Side-chain changes in a nanobody against a TetR family protein

The target is a TetR family regulatory protein from Bacillaceae.

Target sequence: MSKKETIIQAAMKLFAQKGYHATSMQEIAEQSGMAKGSIYNYFKSKEEIALSIFRYHYEMLFQKLEQVTTDDTLSAREKFEKQLMLQIEEFVRRKELVGMHMGEQAAKINEEVHQLVFRIRAQTINWYRKAIIDIYGENVRPFALDCATMVNGMMKEYMFYMAIEKKRIALRCARTVYVAAARCDCGKFYYKRCSAFNR

Starting nanobody, numbered sequentially along the chain: QVQLQESGGGLVQPGGSLRLSCAASGSIDDIFLMGWYRQAPGKQREQVATIDVLGLTFYADSVKGRFTISRDNAKNTVYLQMNSLKPEDTAVYYCNAEQFISSFGFLTSWGQGTQVTVSS

Here is the predicted structure of the unmutated complex.
Amino acid sequence: MSKKETIIQAAMKLFAQKGYHATSMQEIAEQSGMAKGSIYNYFKSKEEIALSIFRYHYEMLFQKLEQVTTDDTLSAREKFEKQLMLQIEEFVRRKELVGMHMGEQAAKINEEVHQLVFRIRAQTINWYRKAIIDIYGENVRPFALDCATMVNGMMKEYMFYMAIEKKRIALRCARTVYVAAARCDCGKFYYKRCSAFNR
Amino acid sequence: QVQLQESGGGLVQPGGSLRLSCAASGSIDDIFLMGWYRQAPGKQREQVATIDVLGLTFYADSVKGRFTISRDNAKNTVYLQMNSLKPEDTAVYYCNAEQFISSFGFLTSWGQGTQVTVSS
Repeated sequence: MSKKETIIQAAMKLFAQKGYHATSMQEIAEQSGMAKGSIYNYFKSKEEIALSIFRYHYEMLFQKLEQVTTDDTLSAREKFEKQLMLQIEEFVRRKELVGMHMGEQAAKINEEVHQLVFRIRAQTINWYRKAIIDIYGENVRPFALDCATMVNGMMKEYMFYMAIEKKRIALRCARTVYVAAARCDCGKFYYKRCSAFNR
Repeated sequence: QVQLQESGGGLVQPGGSLRLSCAASGSIDDIFLMGWYRQAPGKQREQVATIDVLGLTFYADSVKGRFTISRDNAKNTVYLQMNSLKPEDTAVYYCNAEQFISSFGFLTSWGQGTQVTVSS
């Protein structure tokens, strides 16, 4: 385990125990087995460590989602529903570890956070698009991006709700979300002229 | 594998304009992000602008308001319109594309680069 990884693990432990705001760089250094000033050779600030934790959790999420894809006992629909549940679970875990500091507010004022959030959103939208095509077939391809966009919006609202409620409710919401999006976008009224993205 | 072909670089005076093009070919399915990066002599490569499948864009602060990224999905081509060019914009400009190669595995492809020189 590298020095950077050791610092990240120490910070995650402290953030979970006492919260982001109550944790100092000195405490993270001590938890990492490092001299007080040595931590600054690796990270300039607590905010930079929090960004690395945020990146780590999304990397782990995408690895878990990939593992679901390889389960040949699941249909495309079952895979996507399981993957949506994993997304909610990781969101709740991440929120507990890094707090609100690294959320949408930080993305607006820090270019590096904004780049990361932008990239993750792009990956998520394309994941939803591919899943919708896998579930409904090639005929939905012209509308899949619109459907994926609707799923993304609904998932953001349900993830906020699931941070308050239990995961059991999230399973029902996950299926409702993409079924509703597919019906709305792929319905007779919308499928020639209603794509906001023209493809 | 995605192949990226850049064009449109050159020599320009300060305040001038250039338009870079990047055509993607080969295995272009599942590209989710395309963009432009630049590397000046003695400096690290930096992001300039990116555009996703929704058409949402990101710009580095140093180019915001002067540069515009756009995409022609039918041609799988991304453009960078560079206006009000400054000497500090002098660099090799690289196009890149990011694509899924499996459900969640991804690959980054780079073009060969095109030189932009802004000199008085």

Nothing here is measured: every structure and binding effect is a computational prediction.

The first candidate makes Y59F in the binder's CDR2 and F104G in CDR3. Computed against the starting sequence, it is negative for binding. Y59 only grazes target E111, but F104 lies against target F62, L65, E66 and W127, with a backbone hydrogen bond to E66. The candidate cannot be placed reliably on the target. Losing the ring from that largely hydrophobic patch is the likelier cause, though the pair cannot be separated.

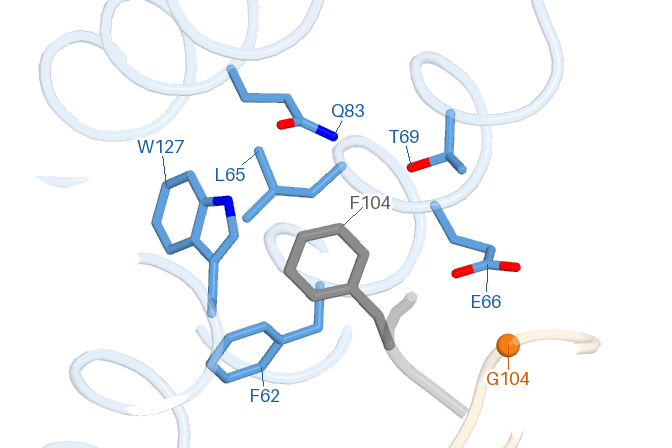
F104G laid onto the parent's pose, with the old side chain gray, the new residue orange, and target F62, L65, E66 and W127 among those in blue. Dashes in these pictures mark polar contacts in a single prediction; the description keeps to bonds found in a majority of the models.

Under F32L in CDR1 and S102N in CDR3, the interface is predicted to be neither stronger nor weaker. F32 contacts target A122, Q123 and N126, whereas the smaller leucine keeps only N126. N102 trades serine's hydrogen bond to target E66 for glancing contacts. Small rearrangements, including binder T50 meeting target F118, may compensate. The parent sequence, meaning the best design so far, stays as it is.

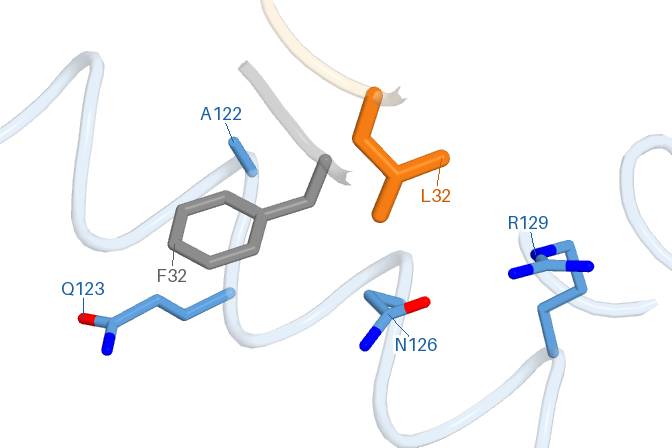
F32L beside target A122, Q123, N126 and R129.

L54M and F58T, both in CDR2, are evaluated together, and the prediction for binding is unfavorable. In the parent, L54 sits against target I125, L145 and F197, while F58 spans target E111, H114, Q115 and F118. No dependable pose emerges afterward. Threonine probably cannot cover that stretch of helix as a ring does, although methionine may contribute too.

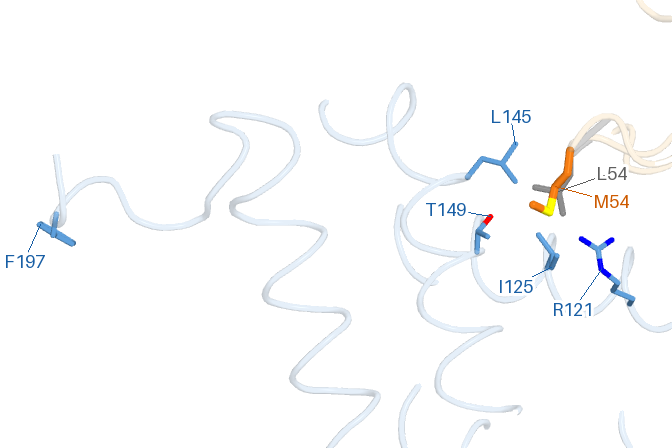
L54M with target I125, L145, F197 and their neighbors.

I'd call T57M with S102W a predicted loser for binding. T57 in CDR2 hardly reaches target F118, and S102 hydrogen bonds to target E66. Both replacements are larger, and the resulting placement is uncertain. Tryptophan crowding the CDR3 loop is plausible, but there are no new contacts to confirm it.

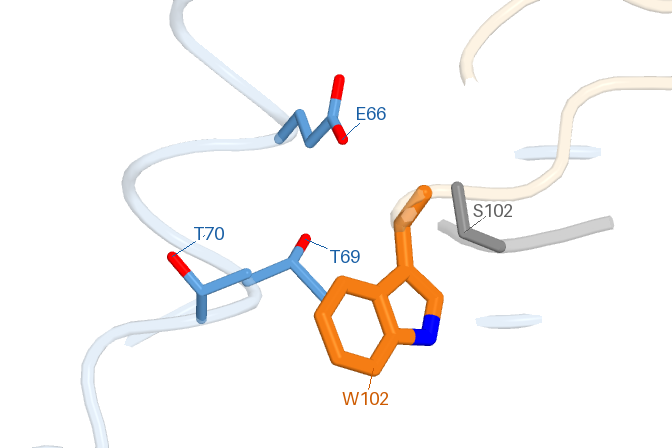
S102W near target E66, T69 and T70.

Following S102G alone, the target is expected to be bound worse than by the parent sequence. Glycine removes the hydroxyl available to target E66 and loosens the backbone, and no clear pose results. Since the asparagine candidate loses the same hydrogen bond at no net cost, added flexibility in this version of the loop may matter more.

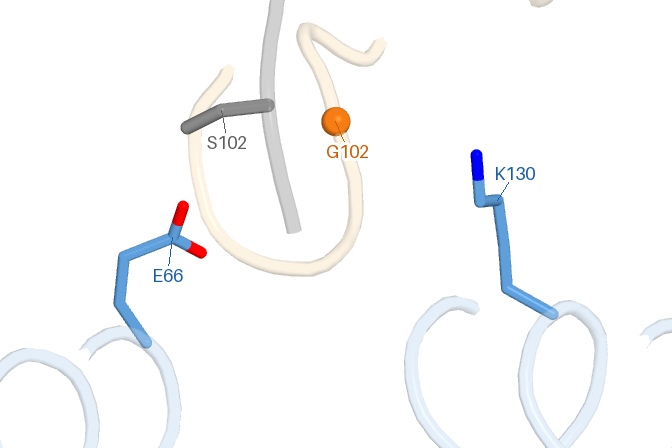
S102G with target E66 and K130.

Computed against the parent sequence, D52F in CDR2 plus F104Y is negative for binding. D52 rests on target F118, and F104 occupies the patch around target F62, L65 and W127. The candidate has no trustworthy placement. The extra bulk at 52 could crowd the helix, or the tyrosine hydroxyl could be costly to bury.

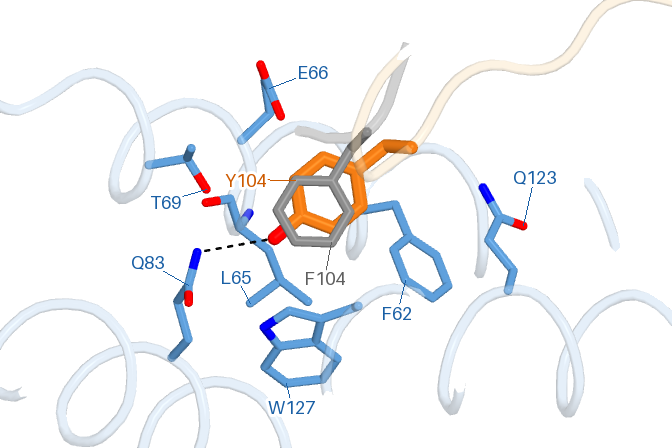
F104Y among target residues including F62, L65, E66 and W127.

Under F106Y in CDR3, the interface is predicted to become stronger. The ring moves from target R119 to Q123, a polar neighbor that should suit tyrosine. Binder F100 gains contact with target A122, and S102 and S103 form backbone hydrogen bonds with target N126, while binder D30 loses its salt bridge to target K130. The benefit seems to come from reseating the loop. F106Y joins the parent sequence.

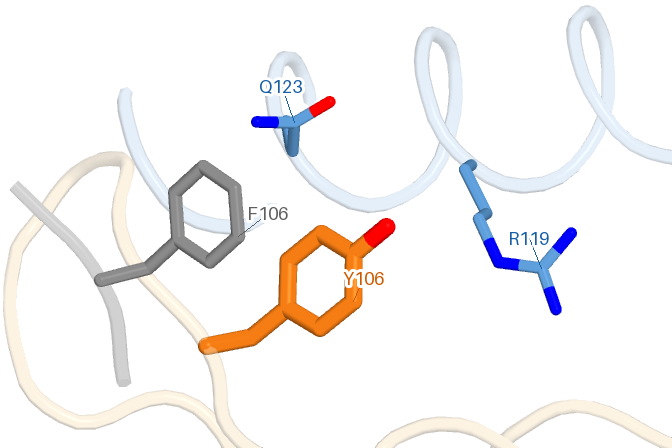
F106Y beside target R119 and Q123.

L33E in CDR1 and S103K in CDR3 are evaluated next, and the predicted effect on binding is strongly unfavorable. Beforehand, L33 brushes target R119 and S103 has a backbone hydrogen bond to target N126. Afterward, the binder finds no convincing position. Burying a new charge without a partner could be responsible, but the contacts do not identify which change is at fault.

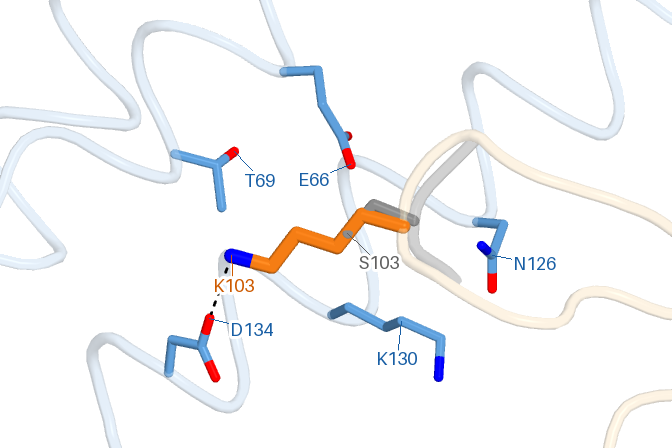
S103K with target E66, T69, N126, K130 and D134.

I'd call D30P with S102L a heavy loser for predicted binding. In this parent, D30 in CDR1 forms a salt bridge with target R129, and S102 makes a backbone hydrogen bond to target N126. Proline removes the charge and constrains CDR1, while leucine adds greasy bulk beside a polar surface. Either could hurt, and the candidate's pose is too uncertain to say more.

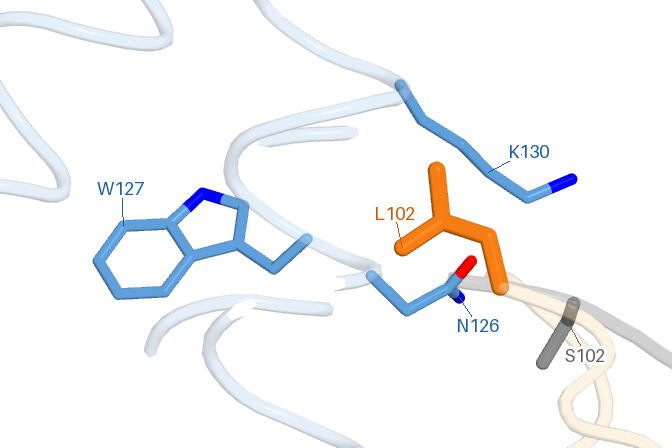
S102L laid onto the parent's pose, near target N126, W127 and K130.

Following L56G in CDR2 and E98L in CDR3, the target is predicted to be bound worse than by the parent sequence. L56 only skims target F118 and R121, but E98 has a salt bridge to target R119 that leucine cannot make. With no reliable pose to inspect, I suspect the lost charge pair, though glycine could also unsettle CDR2.

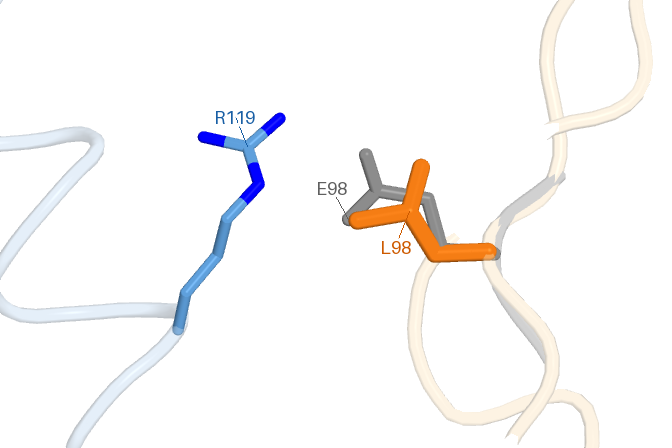
E98L overlaid on the parent's pose, beside target R119.

Computed against the parent sequence, Y59D plus G105R in CDR3 is positive for binding. Neither original residue holds a steady contact. D59 just reaches target E111, and R105 has no consistent partner, so direct contacts do not explain the gain. Elsewhere, binder F32 picks up target Q123 and N126 and binder L33 settles against target R119, while binder D30, F100 and S102 each give up an interaction. Both changes carry forward.

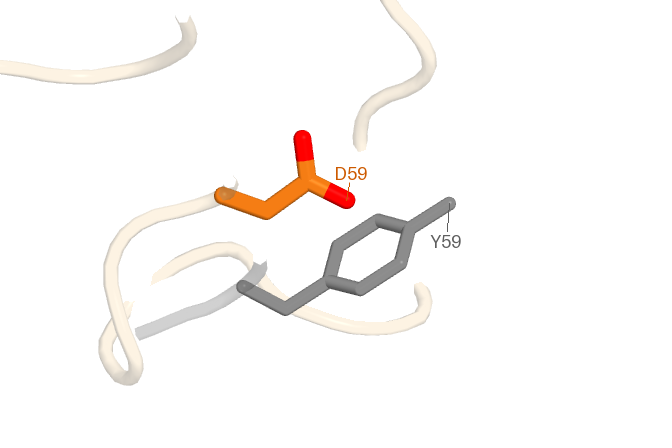
Y59D, with no target residue close enough to draw.

Under L56Y, the modelled interface is about as strong as before. Leucine's light touch on target F118 and R121 becomes firmer packing of tyrosine against R121, but binder L33 loses its hold on target R119. The two effects may cancel, and the change is not kept.

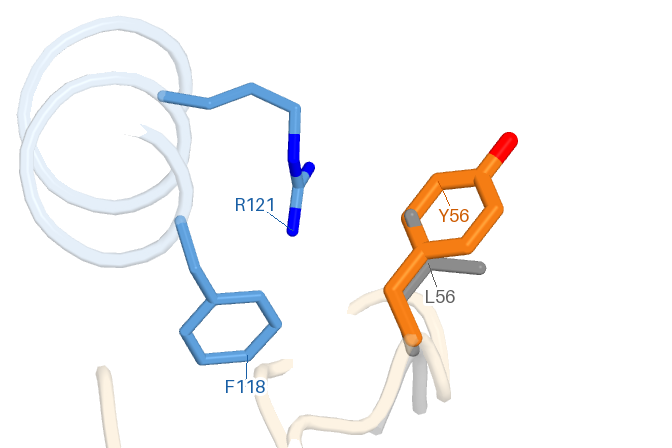
L56Y beside target F118 and R121.

S102V and F104L are evaluated as a pair, and the call on predicted binding is unfavorable. Position 102 merely swaps faint contacts with target E66 and K130 for one with T70. F104, however, engages target F62, L65, E66, Q83 and W127, and leucine keeps only E66, without the backbone hydrogen bond. Binder T50 also leaves target F118. This suggests the patch needs the size and shape of a phenyl ring as well as its hydrophobicity.

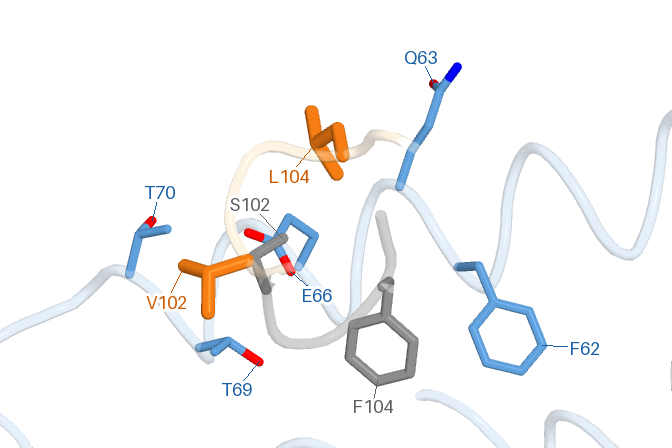
F104L and S102V, with the old binder laid onto the new pose, near target F62, Q63, E66, T69 and T70.

I'd call L33I with T50E in CDR2 neutral for predicted binding. Isoleucine retains leucine's contacts with target F118, R119 and A122. E50 stays against target F118 and adds a salt bridge to R119, which perhaps only repays the cost of stripping water from the carboxylate. Neither change is kept.

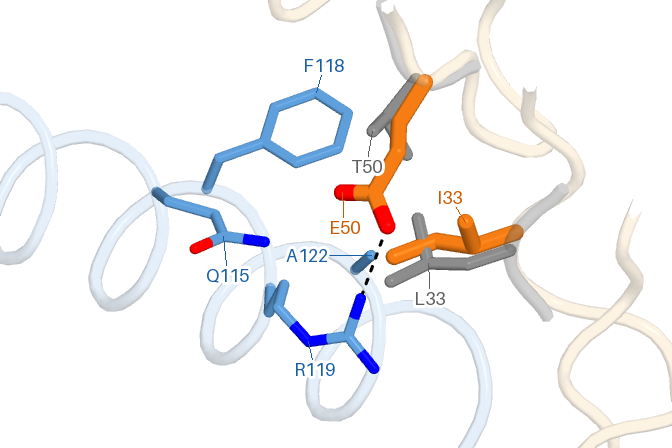
L33I and T50E with target Q115, F118, R119 and A122.

Following L56I and S102G, the target is expected to be bound about as well as by the parent sequence. Isoleucine sits more closely on target F118 than leucine does, and G102 makes no lasting contact. By now S102 only grazes target E66 and K130, which may be why glycine is tolerated here despite its earlier cost, although I56 could be offsetting a loss. The parent is unchanged.

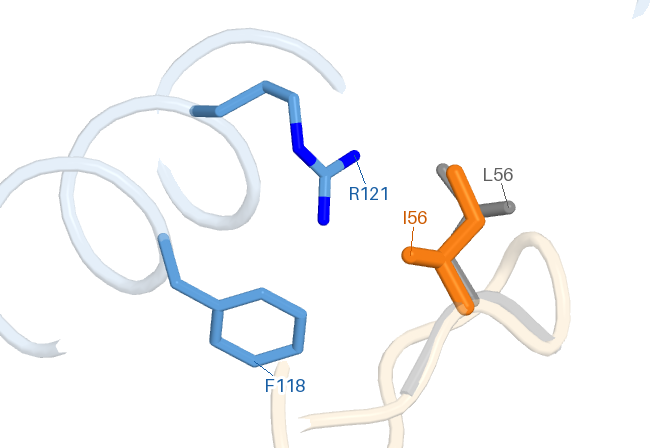
L56I near target F118 and R121.

Computed against the parent sequence, S102G plus S103K is positive for binding. G102 again has no steady partner, while position 103 moves from target T69 to lie along E66 and T70, where the nearby acid may suit lysine. The gain comes despite binder F100 leaving target N126 and F104 losing its backbone hydrogen bond to target E66. Both changes have appeared in losing candidates, so their value seems to depend on the surrounding sequence. Both are kept.

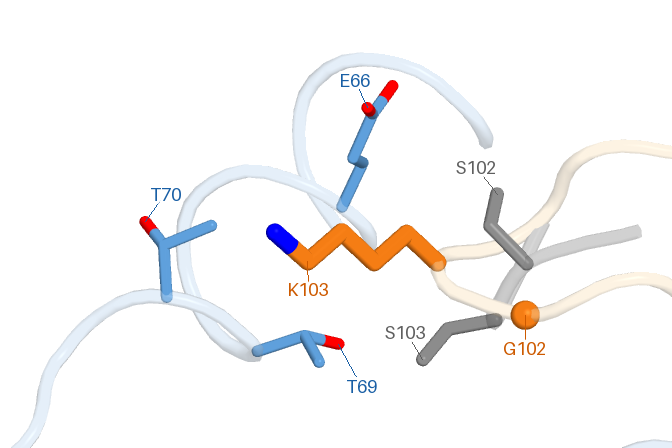
S103K and S102G with target E66, T69 and T70.

Under D52A and L56K, the interface is predicted to grow stronger. Alanine keeps the contact with target F118 but gives up aspartate's salt bridge to target R121, and K56 loses leucine's slight touch on both. The pose shifts: binder T50 hydrogen bonds to target Q115, D59 makes a backbone hydrogen bond to target E111, and F100 regains target A122, while F32 lifts away. The new seating probably matters more than either side chain's own contacts. Both changes carry forward.

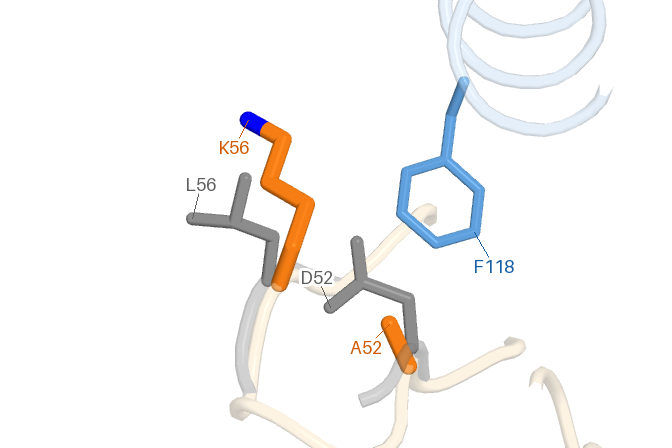
D52A and L56K near target F118, with the old binder laid onto the new pose.

That candidate is the best overall and is predicted to bind far better than the start, with a confidently modelled interface. It carries D52A, L56K, Y59D, S102G, S103K, G105R and F106Y.

Final sequence: QVQLQESGGGLVQPGGSLRLSCAASGSIDDIFLMGWYRQAPGKQREQVATIAVLGKTFDADSVKGRFTISRDNAKNTVYLQMNSLKPEDTAVYYCNAEQFIGKFRYLTSWGQGTQVTVSS

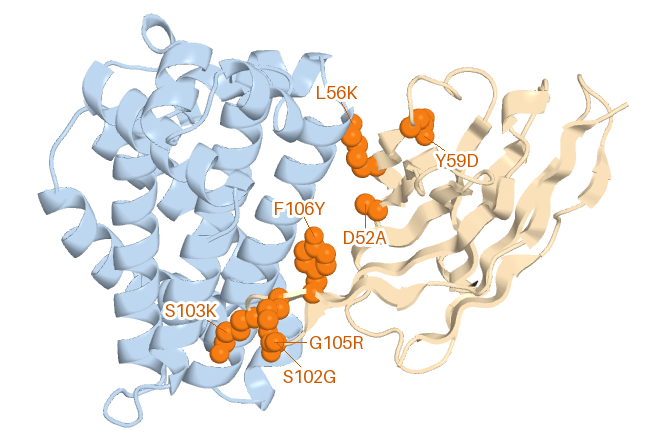
The whole final complex, with the target pale blue, the binder pale orange and the side chains that differ from the start as orange spheres.

The predictions favor a binder with two aromatic anchors on the target's helices: F104 against target F62, L65, E66 and W127, and F58 across target E111, H114, Q115 and F118. Between them, binder F100 covers target A122, Q123 and N126, and Y106 ends up against target R119. Tyrosine at 106 is the only improvement shown by a change made alone.

Around those rings, the final model favors complementary charges. Binder E98 pairs with target R119, D30 with target R129 and K130, and R105 with target E66. Binder K103 now reaches target D134, lying along W127, K130 and A131. The R105 and K103 salt bridges are absent when those residues first enter, so they need not explain the original gains. Small residues fit at binder 52, against target F118, and at 102, where glycine makes backbone hydrogen bonds with target N126 and K130. Binder Q47 and T50 supply polar partners for target Q115, while position 56 accepts varied side chains.

The predictions argue against replacing F104, even with leucine or tyrosine, shrinking F58, removing the acids at 30 or 98, putting an acid at 33, or placing hydrophobic side chains at 102. Each of those warnings comes from paired changes, so the recurring losses at 102 and 104 deserve the most weight.